Q: The target is Excisionase from Tistrella: MTTRVLHYAGLPVRERESADALPPLVGADQVELRVRQDGREHVLILPEGAVRAVSTLLTSLIEGERVAVLADDQELTPAEAAEILGMSRPMVVLRMDRGDLPFRMVGSHRRVRLADVLKLQAAGEARQKALDALAADTEDLICHHEL

The starting minibinder is: DDEEEKNEIRLKIIAKTLKKVFKKYQKMPFTGSLDSDFLKELYSYLKRIRKQFDKYADNNTETEIIMKDILDFLENDLEYLIKKFQ

Modelled complex:
């Protein structure tokens, strides 16, 4: 099995401790990337999607997490998918067998694309957010109607 | 008209109950094992929620569409899991 890792990162303790408190990047008026090369300085204004990605990456690294940047077409084992989805390996296999998570066989081993794992994760998050929104309205109704 | 407003309130209260069921459903993978009795109890509770939903849902509102999608998803998945763990 070959994992296509685009980049693998972790910050040693001294770099984490020397980082000043990072202000929230999401919601900033703008975020700039300043690059010095051969005595020249380049400034790029980061688009919103890049700001969110950088904010997530930096927060994770500063908190001491090891981060892997992966290709969307990377294939995972059921165990690796389980770690991402936050469920047990047997449950991931059940999702595969039901057809909720596309997979292919390599010999006797199941493989699943990272993109499909992330899509399944997003669907669960979307349902949770919808219920949170509906439940918030209900709390107001309960208070006003003495239910 | 008053009855429709009461039905909307009832559906939103049912949505809070459905949120509790959905949270229990999501926590199943974190236990590492599935208990057939737990699955059947959760499914039974979900069927009671469906009965209350069907009683008051008659207008195809956005709330009803969202709740129906989640009810359908949970019922289908729990039926599948119960069959697998017999």
């Amino acid at each position: 099995m070959t994992t296509r890792v685009l980049h693998y990162a972790g910050l040693p303790v001294r770099e984490r401790e020397s980082a000043d408190a990072l202000p929230p990047l999401v919601g900033a008026d703008q975020v700039e990337l300043r690059v010095r090369q051969d005595g020249r300085e380049h400034v790029l204004i980061l688009p919103e999607g890049a700001v969110r990605a950088v904010s997530t990456l930096l927060t994770s690294l500063i908190e001491g997490e090891r981060v892997a940047v992966l290709a969307d077409d990377q294939e995972l084992t059921p165990a690796e998918a389980a770690e991402i989805l936050g469920m047990s390996r047997p449950m991931v296999v059940l999702r595969m067998d039901r057809g909720d998570l596309p997979f292919r066989m390599v010999g006797s081993h199941r493989r699943v694309r990272l993109a499909d794992v992330l899509k399944l994760q997003a669907a669960g998050e979307a349902r949770q957010k919808a219920l949170d929104a509906l439940a918030a309205d209900t709390e107001d109704l309960i208070c006003h109607h003495e239910l | 008209d008053d009855e429709e407003e009461k039905n909307e309130i009832r559906l939103k209260i049912i949505a809070k109950t459905l949120k509790k069921v959905f949270k229990k459903y999501q926590k199943m993978p974190f236990t590492g094992s599935l208990d057939s009795d737990f699955l059947k109890e959760l499914y039974s509770y979900l069927k009671r929620i469906r009965k209350q939903f069907d009683k008051y849902a008659d207008n195809n509102t956005e709330t009803e569409i969202i709740m129906k999608d989640i009810l359908d998803f949970l019922e289908n998945d729990l039926e599948y899991l119960i069959k697998k763990f017999q």

A: All structures and binding effects here come from computational prediction, not laboratory measurement.

Q: Does binder mutant N76T+D77Y bind more tightly or more loosely than the starting design?

A: Far more loosely, by prediction. In the binder's third helix, D77 forms salt bridges with target R95 and R98, while N76 grazes R98. The mutant has no reliable pose. Removing an acid beside two arginines is a plausible cause, though N76T may contribute. The start remains the working design.

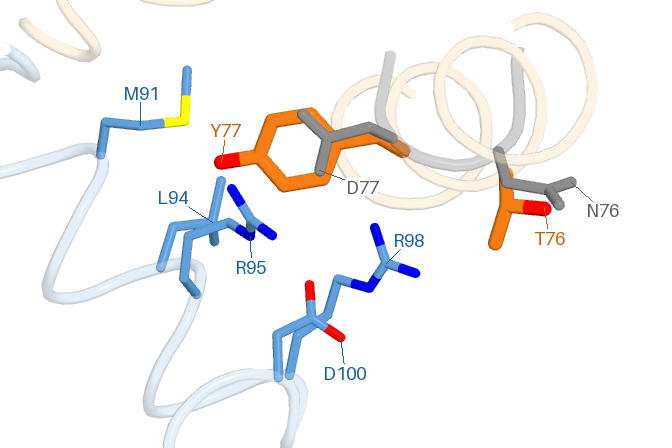
N76T+D77Y near target R95 and R98, with old side chains gray, new ones orange and target residues blue. Each close-up shows one of several predicted models, with close polar atoms joined by dashes; the discussion ignores those that don't recur across predictions.

Q: For K12G+F30H, which way does binding move?

A: Neither way, as modelled, so both are dropped. In the binder's first helix, glycine keeps K12's backbone hydrogen bond to target T138 but loses its packing against L141. Histidine, like F30, rests on target G86, and adds a hydrogen bond to its backbone. Gains and losses may cancel.

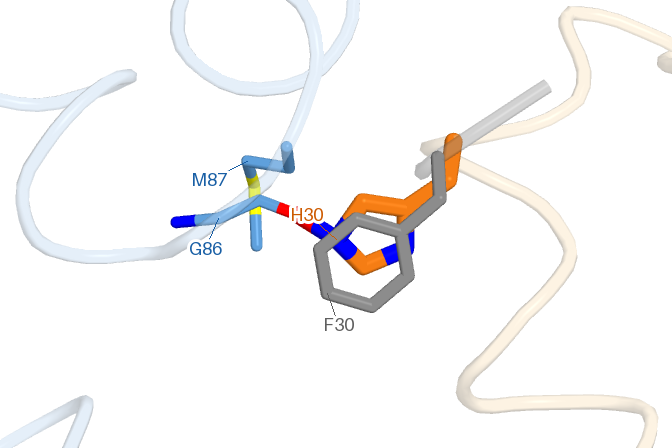
F30H beside target G86 and M87.

Q: Does F30A strengthen binding?

A: Yes, predicted binding strengthens, and this becomes the working design. Alanine only brushes target G86, where phenylalanine packed against it. The ring is apparently dispensable, but the contacts don't explain the gain.

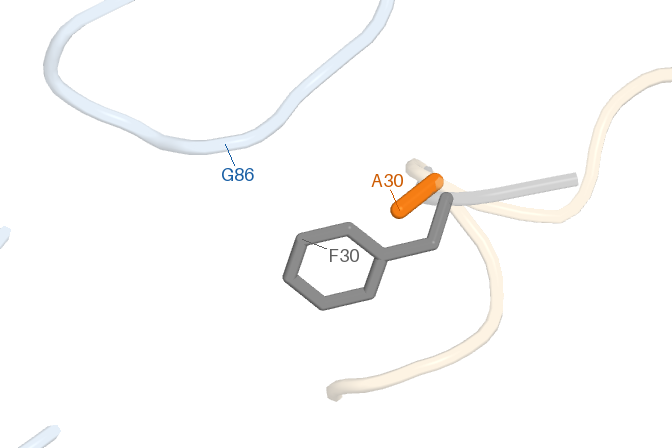
F30A beside target G86.

Q: Is I13M+K23N a tighter or looser binder than the working design?

A: Neither; it is predicted to bind about as well and is set aside. Both sit in the first helix. Methionine trades I13's packing on target I142 and L147 for T138, and asparagine turns K23's faint contact with target Q128 into a hydrogen bond.

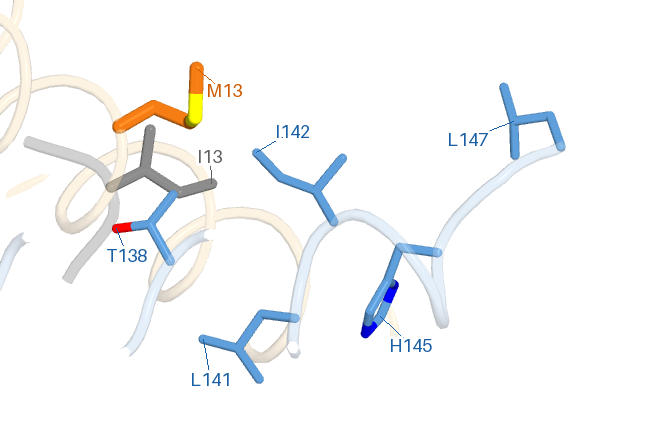
I13M among target T138, I142 and L147.

Q: What direction does binding take with T63V+N76I?

A: Sharply downward in the prediction, so neither is kept. In the working design, third-helix T63 lies against target L134, and N76 makes a backbone hydrogen bond to target R98. The mutant cannot be placed confidently. As in N76T+D77Y, position 76 receives a beta-branched residue, which helices tend to disfavor, but neither mutant isolates that effect.

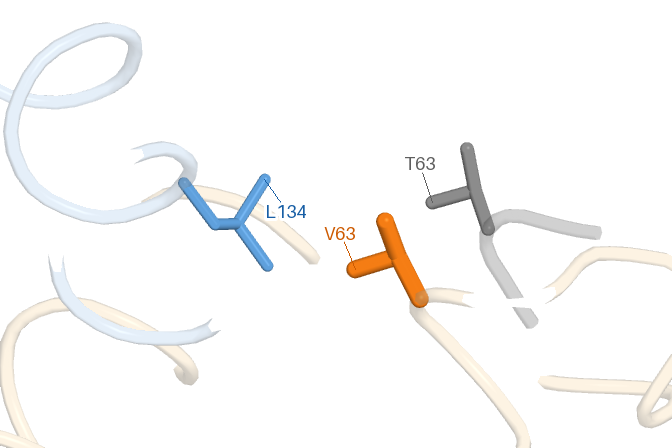
T63V beside target L134.

Q: Does Y80V improve binding?

A: No, computed binding weakens, and tyrosine stays. From the third helix, Y80 covers target L94 and R98, whereas valine reaches only L94. Binder M28 gains contact with target M91, but this seems not to replace a broad ring lying against arginine.

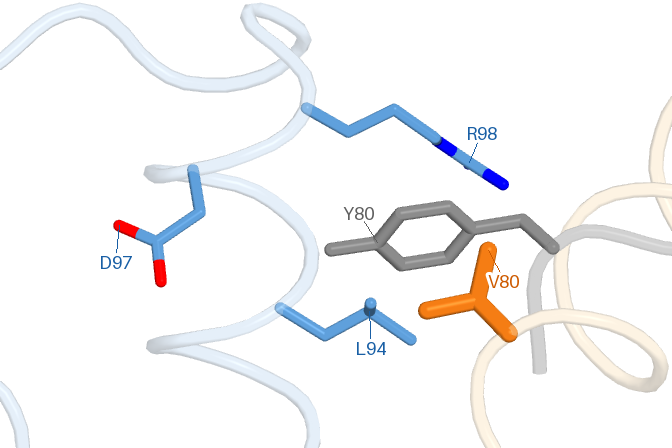
Y80V near target L94, D97 and R98.

Q: Does K12R+K23E bind more tightly or more loosely?

A: More tightly, the prediction says, and both join the working design. Arginine, like lysine, only skims target L134, A135 and T138, adding A133. Glutamate replaces a faint touch on target Q128 with a position near the like-charged D132. These contacts don't account for the improvement.

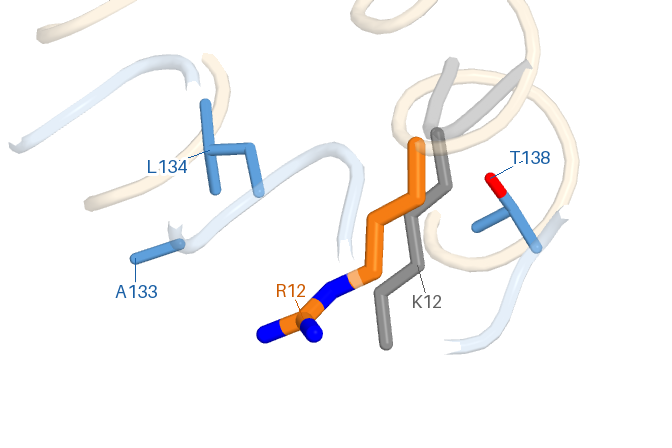
K12R near target A133, L134 and T138.

Q: For Q26N+N76W, how does binding change?

A: It is predicted to deteriorate, so both are discarded. First-helix Q26 grazes target G124 and Q128, and asparagine hydrogen-bonds to Q128. Tryptophan packs against target R98 and D100, where N76 hardly touched R98. Meanwhile, binder K19 loses its packing on target D132. Bulk may suit this charged patch poorly, but either mutation could be responsible.

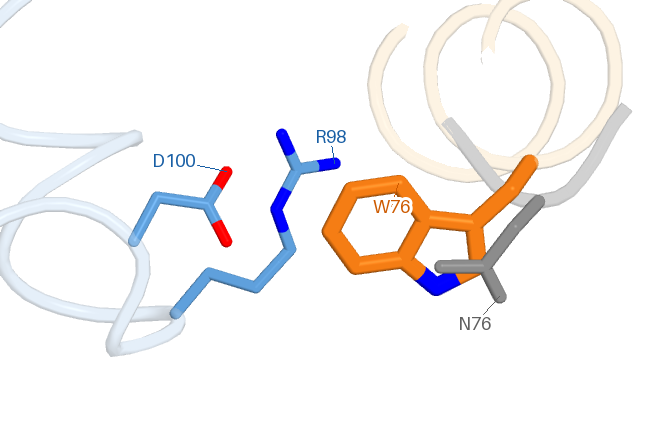
N76W beside target R98 and D100.

Q: Does F22I strengthen binding?

A: No, modelled binding becomes much weaker, and phenylalanine stays. This first-helix ring spans target R127, Q128 and L131, while isoleucine holds only L131. Binder K19 also stops packing on target D132. The site seems to need a side chain that reaches across all three residues.

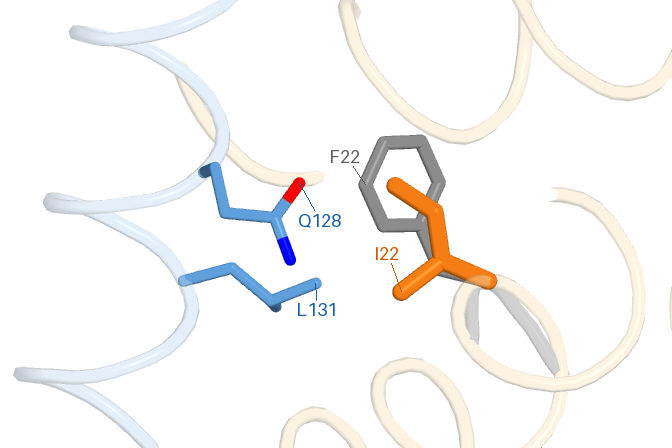
F22I near target Q128 and L131, with the old binder laid onto the new pose.

Q: Is P29H+Y80W tighter or looser?

A: Tighter, as computed, and both are carried forward. Late in the first helix, histidine keeps proline's packing on target M87 and M91 and its backbone hydrogen bond with S88. Tryptophan covers target L94 and R98, as tyrosine did. A larger ring may cover them better, consistent with the loss from valine, but the credit cannot be divided.

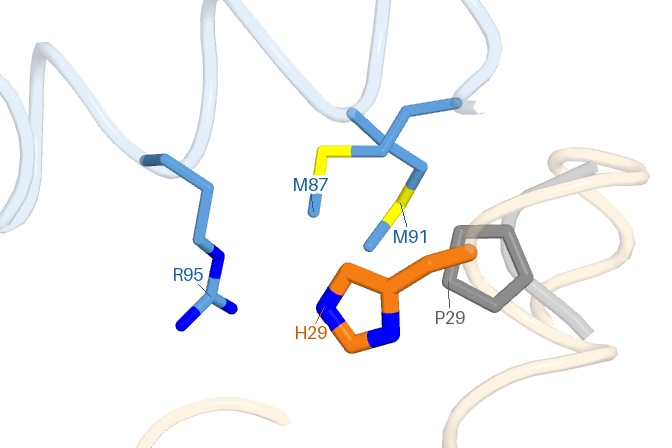
P29H near target M87, M91 and R95.

Q: Which way does M67L shift binding?

A: There is no predicted shift, so methionine stays. Third-helix M67 only brushes target L134. Leucine packs against it, as binder R12 now does too, but either hydrophobic side chain appears adequate.

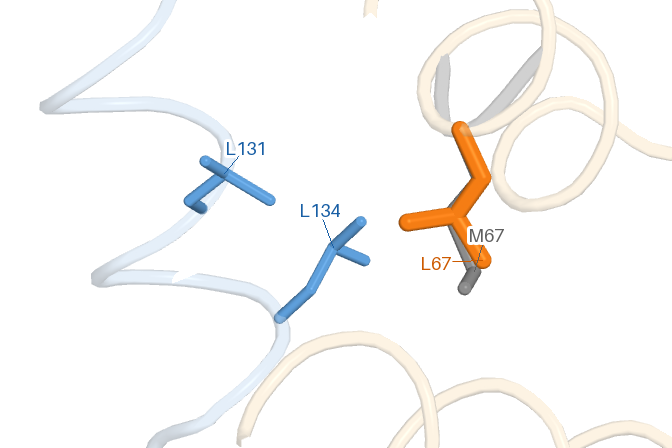
M67L near target L131 and L134.

Q: Does F22Y+N76D strengthen binding?

A: Yes, binding is expected to strengthen, and both enter the working design. Tyrosine keeps the ring's contacts with target R127, Q128 and L131, and adds a hydrogen bond to the G124 backbone. Aspartate turns a glancing contact with target R98 into a salt bridge and a backbone hydrogen bond. Either could explain the gain, which comes despite binder D69 losing its salt bridge to target R127.

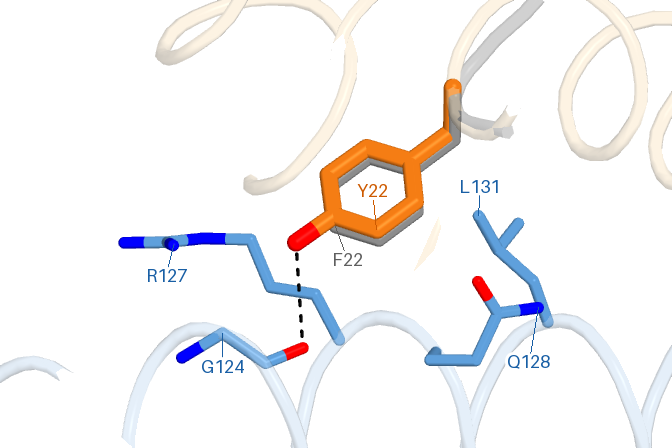
F22Y among target G124, R127, Q128 and L131.

Q: Does T17K+M67L bind more tightly or more loosely?

A: Neither; predicted binding is about equal, and the pair is dropped. First-helix position 17 makes no lasting target contact as threonine or lysine. Methionine and leucine both pack on target L134 here, again looking interchangeable.

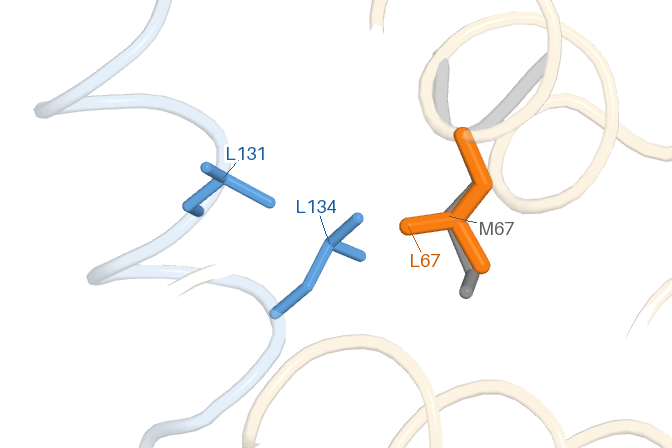
M67L beside target L131 and L134.

Q: For K47M, what is the direction of change?

A: Essentially none is computed, so lysine stays. Position 47 lies in the binder's second helix, where neither side chain steadily contacts the target, which probably explains the indifference.

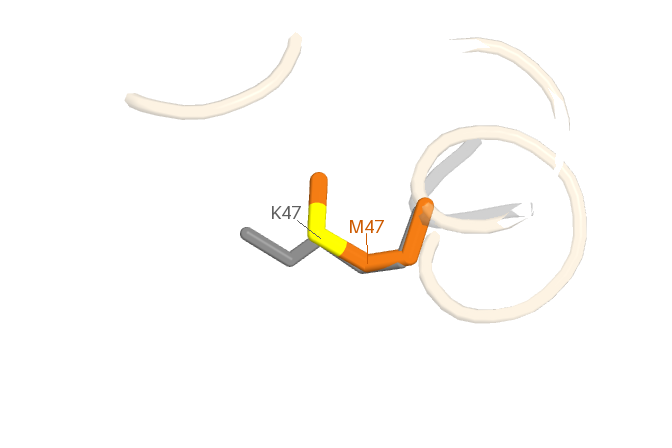
K47M, with no target residue close enough to draw.

Q: Does Y22L+Y25F improve binding?

A: No, it weakens in the prediction, and both tyrosines stay. Leucine still packs on target R127, Q128 and L131 but cannot hydrogen-bond to G124. In the same helix, phenylalanine loses Y25's light touch on target R95. Binder Q26 gains a hydrogen bond to target Q128 as binder E23 loses one. Together with F22I, this suggests position 22 prefers an aromatic ring, though Y25F may share the blame.

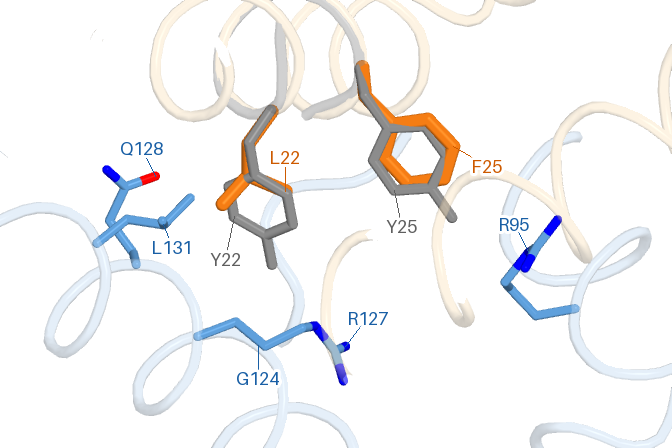
Y22L+Y25F near target R95, G124, R127, Q128 and L131.

Q: Is E5V+D69E tighter or looser?

A: Neither; it is modelled to bind about as well and is not adopted. Near the binder's N-terminus, valine loses E5's slight contact with target H145. Third-helix position 69 has no steady partner with either acid. Both positions look peripheral.

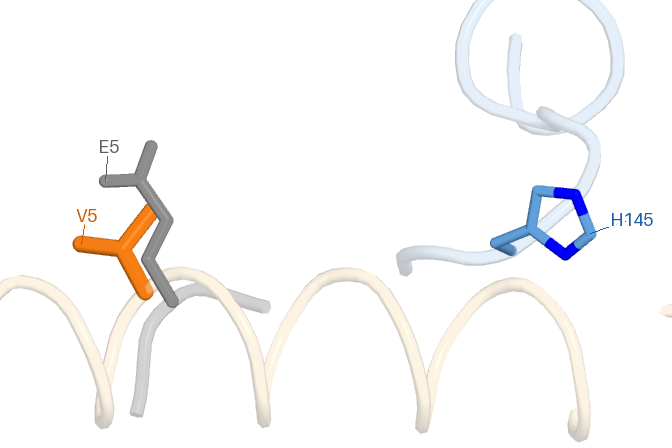
E5V near target H145.

Q: Which design is best overall?

A: The one carrying K12R+F22Y+K23E+P29H+F30A+N76D+Y80W, which has a confidently modelled interface and is predicted to bind far better than the start: DDEEEKNEIRLRIIAKTLKKVYEKYQKMHATGSLDSDFLKELYSYLKRIRKQFDKYADNNTETEIIMKDILDFLEDDLEWLIKKFQ

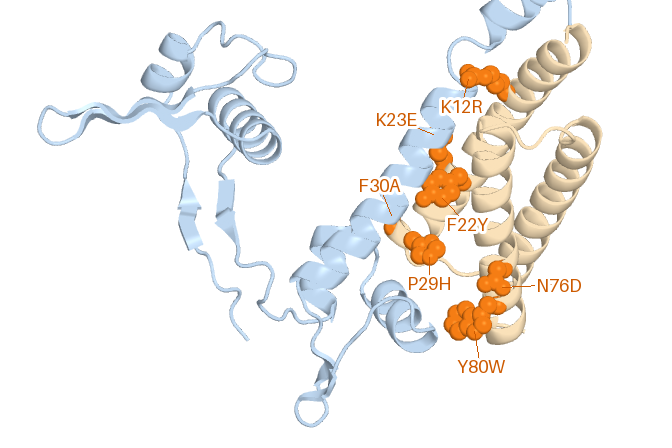
The final complex, with the target pale blue, the binder pale orange and side chains that differ from the start as orange spheres.

Q: What does this target want from a binder?

A: The predictions favor an interface carried by the binder's first and third helices. Binder position 22 does best with an aromatic ring across target R127, Q128 and L131, with tyrosine also reaching the G124 backbone. Position 80 favors a large aromatic over target L94 and R98. Acids at 76 and 77 complement target R98, and D77 also pairs with R95.

Around these, binder L18 and I70 cover target L131, while A15, T63, I66 and M67 surround L134. Binder K16 and K19 pair with target E139 and D132, and H29 lies on target M87 and M91. Alanine is favored over phenylalanine at binder position 30.

The predictions argue against smaller aliphatic side chains at 22 or 80 and, less certainly because those mutations came in pairs, against removing the acid at 77 or putting beta-branched or bulky residues at 76. The changes at 5, 17, 47, 67 and 69 offer no clear predicted benefit.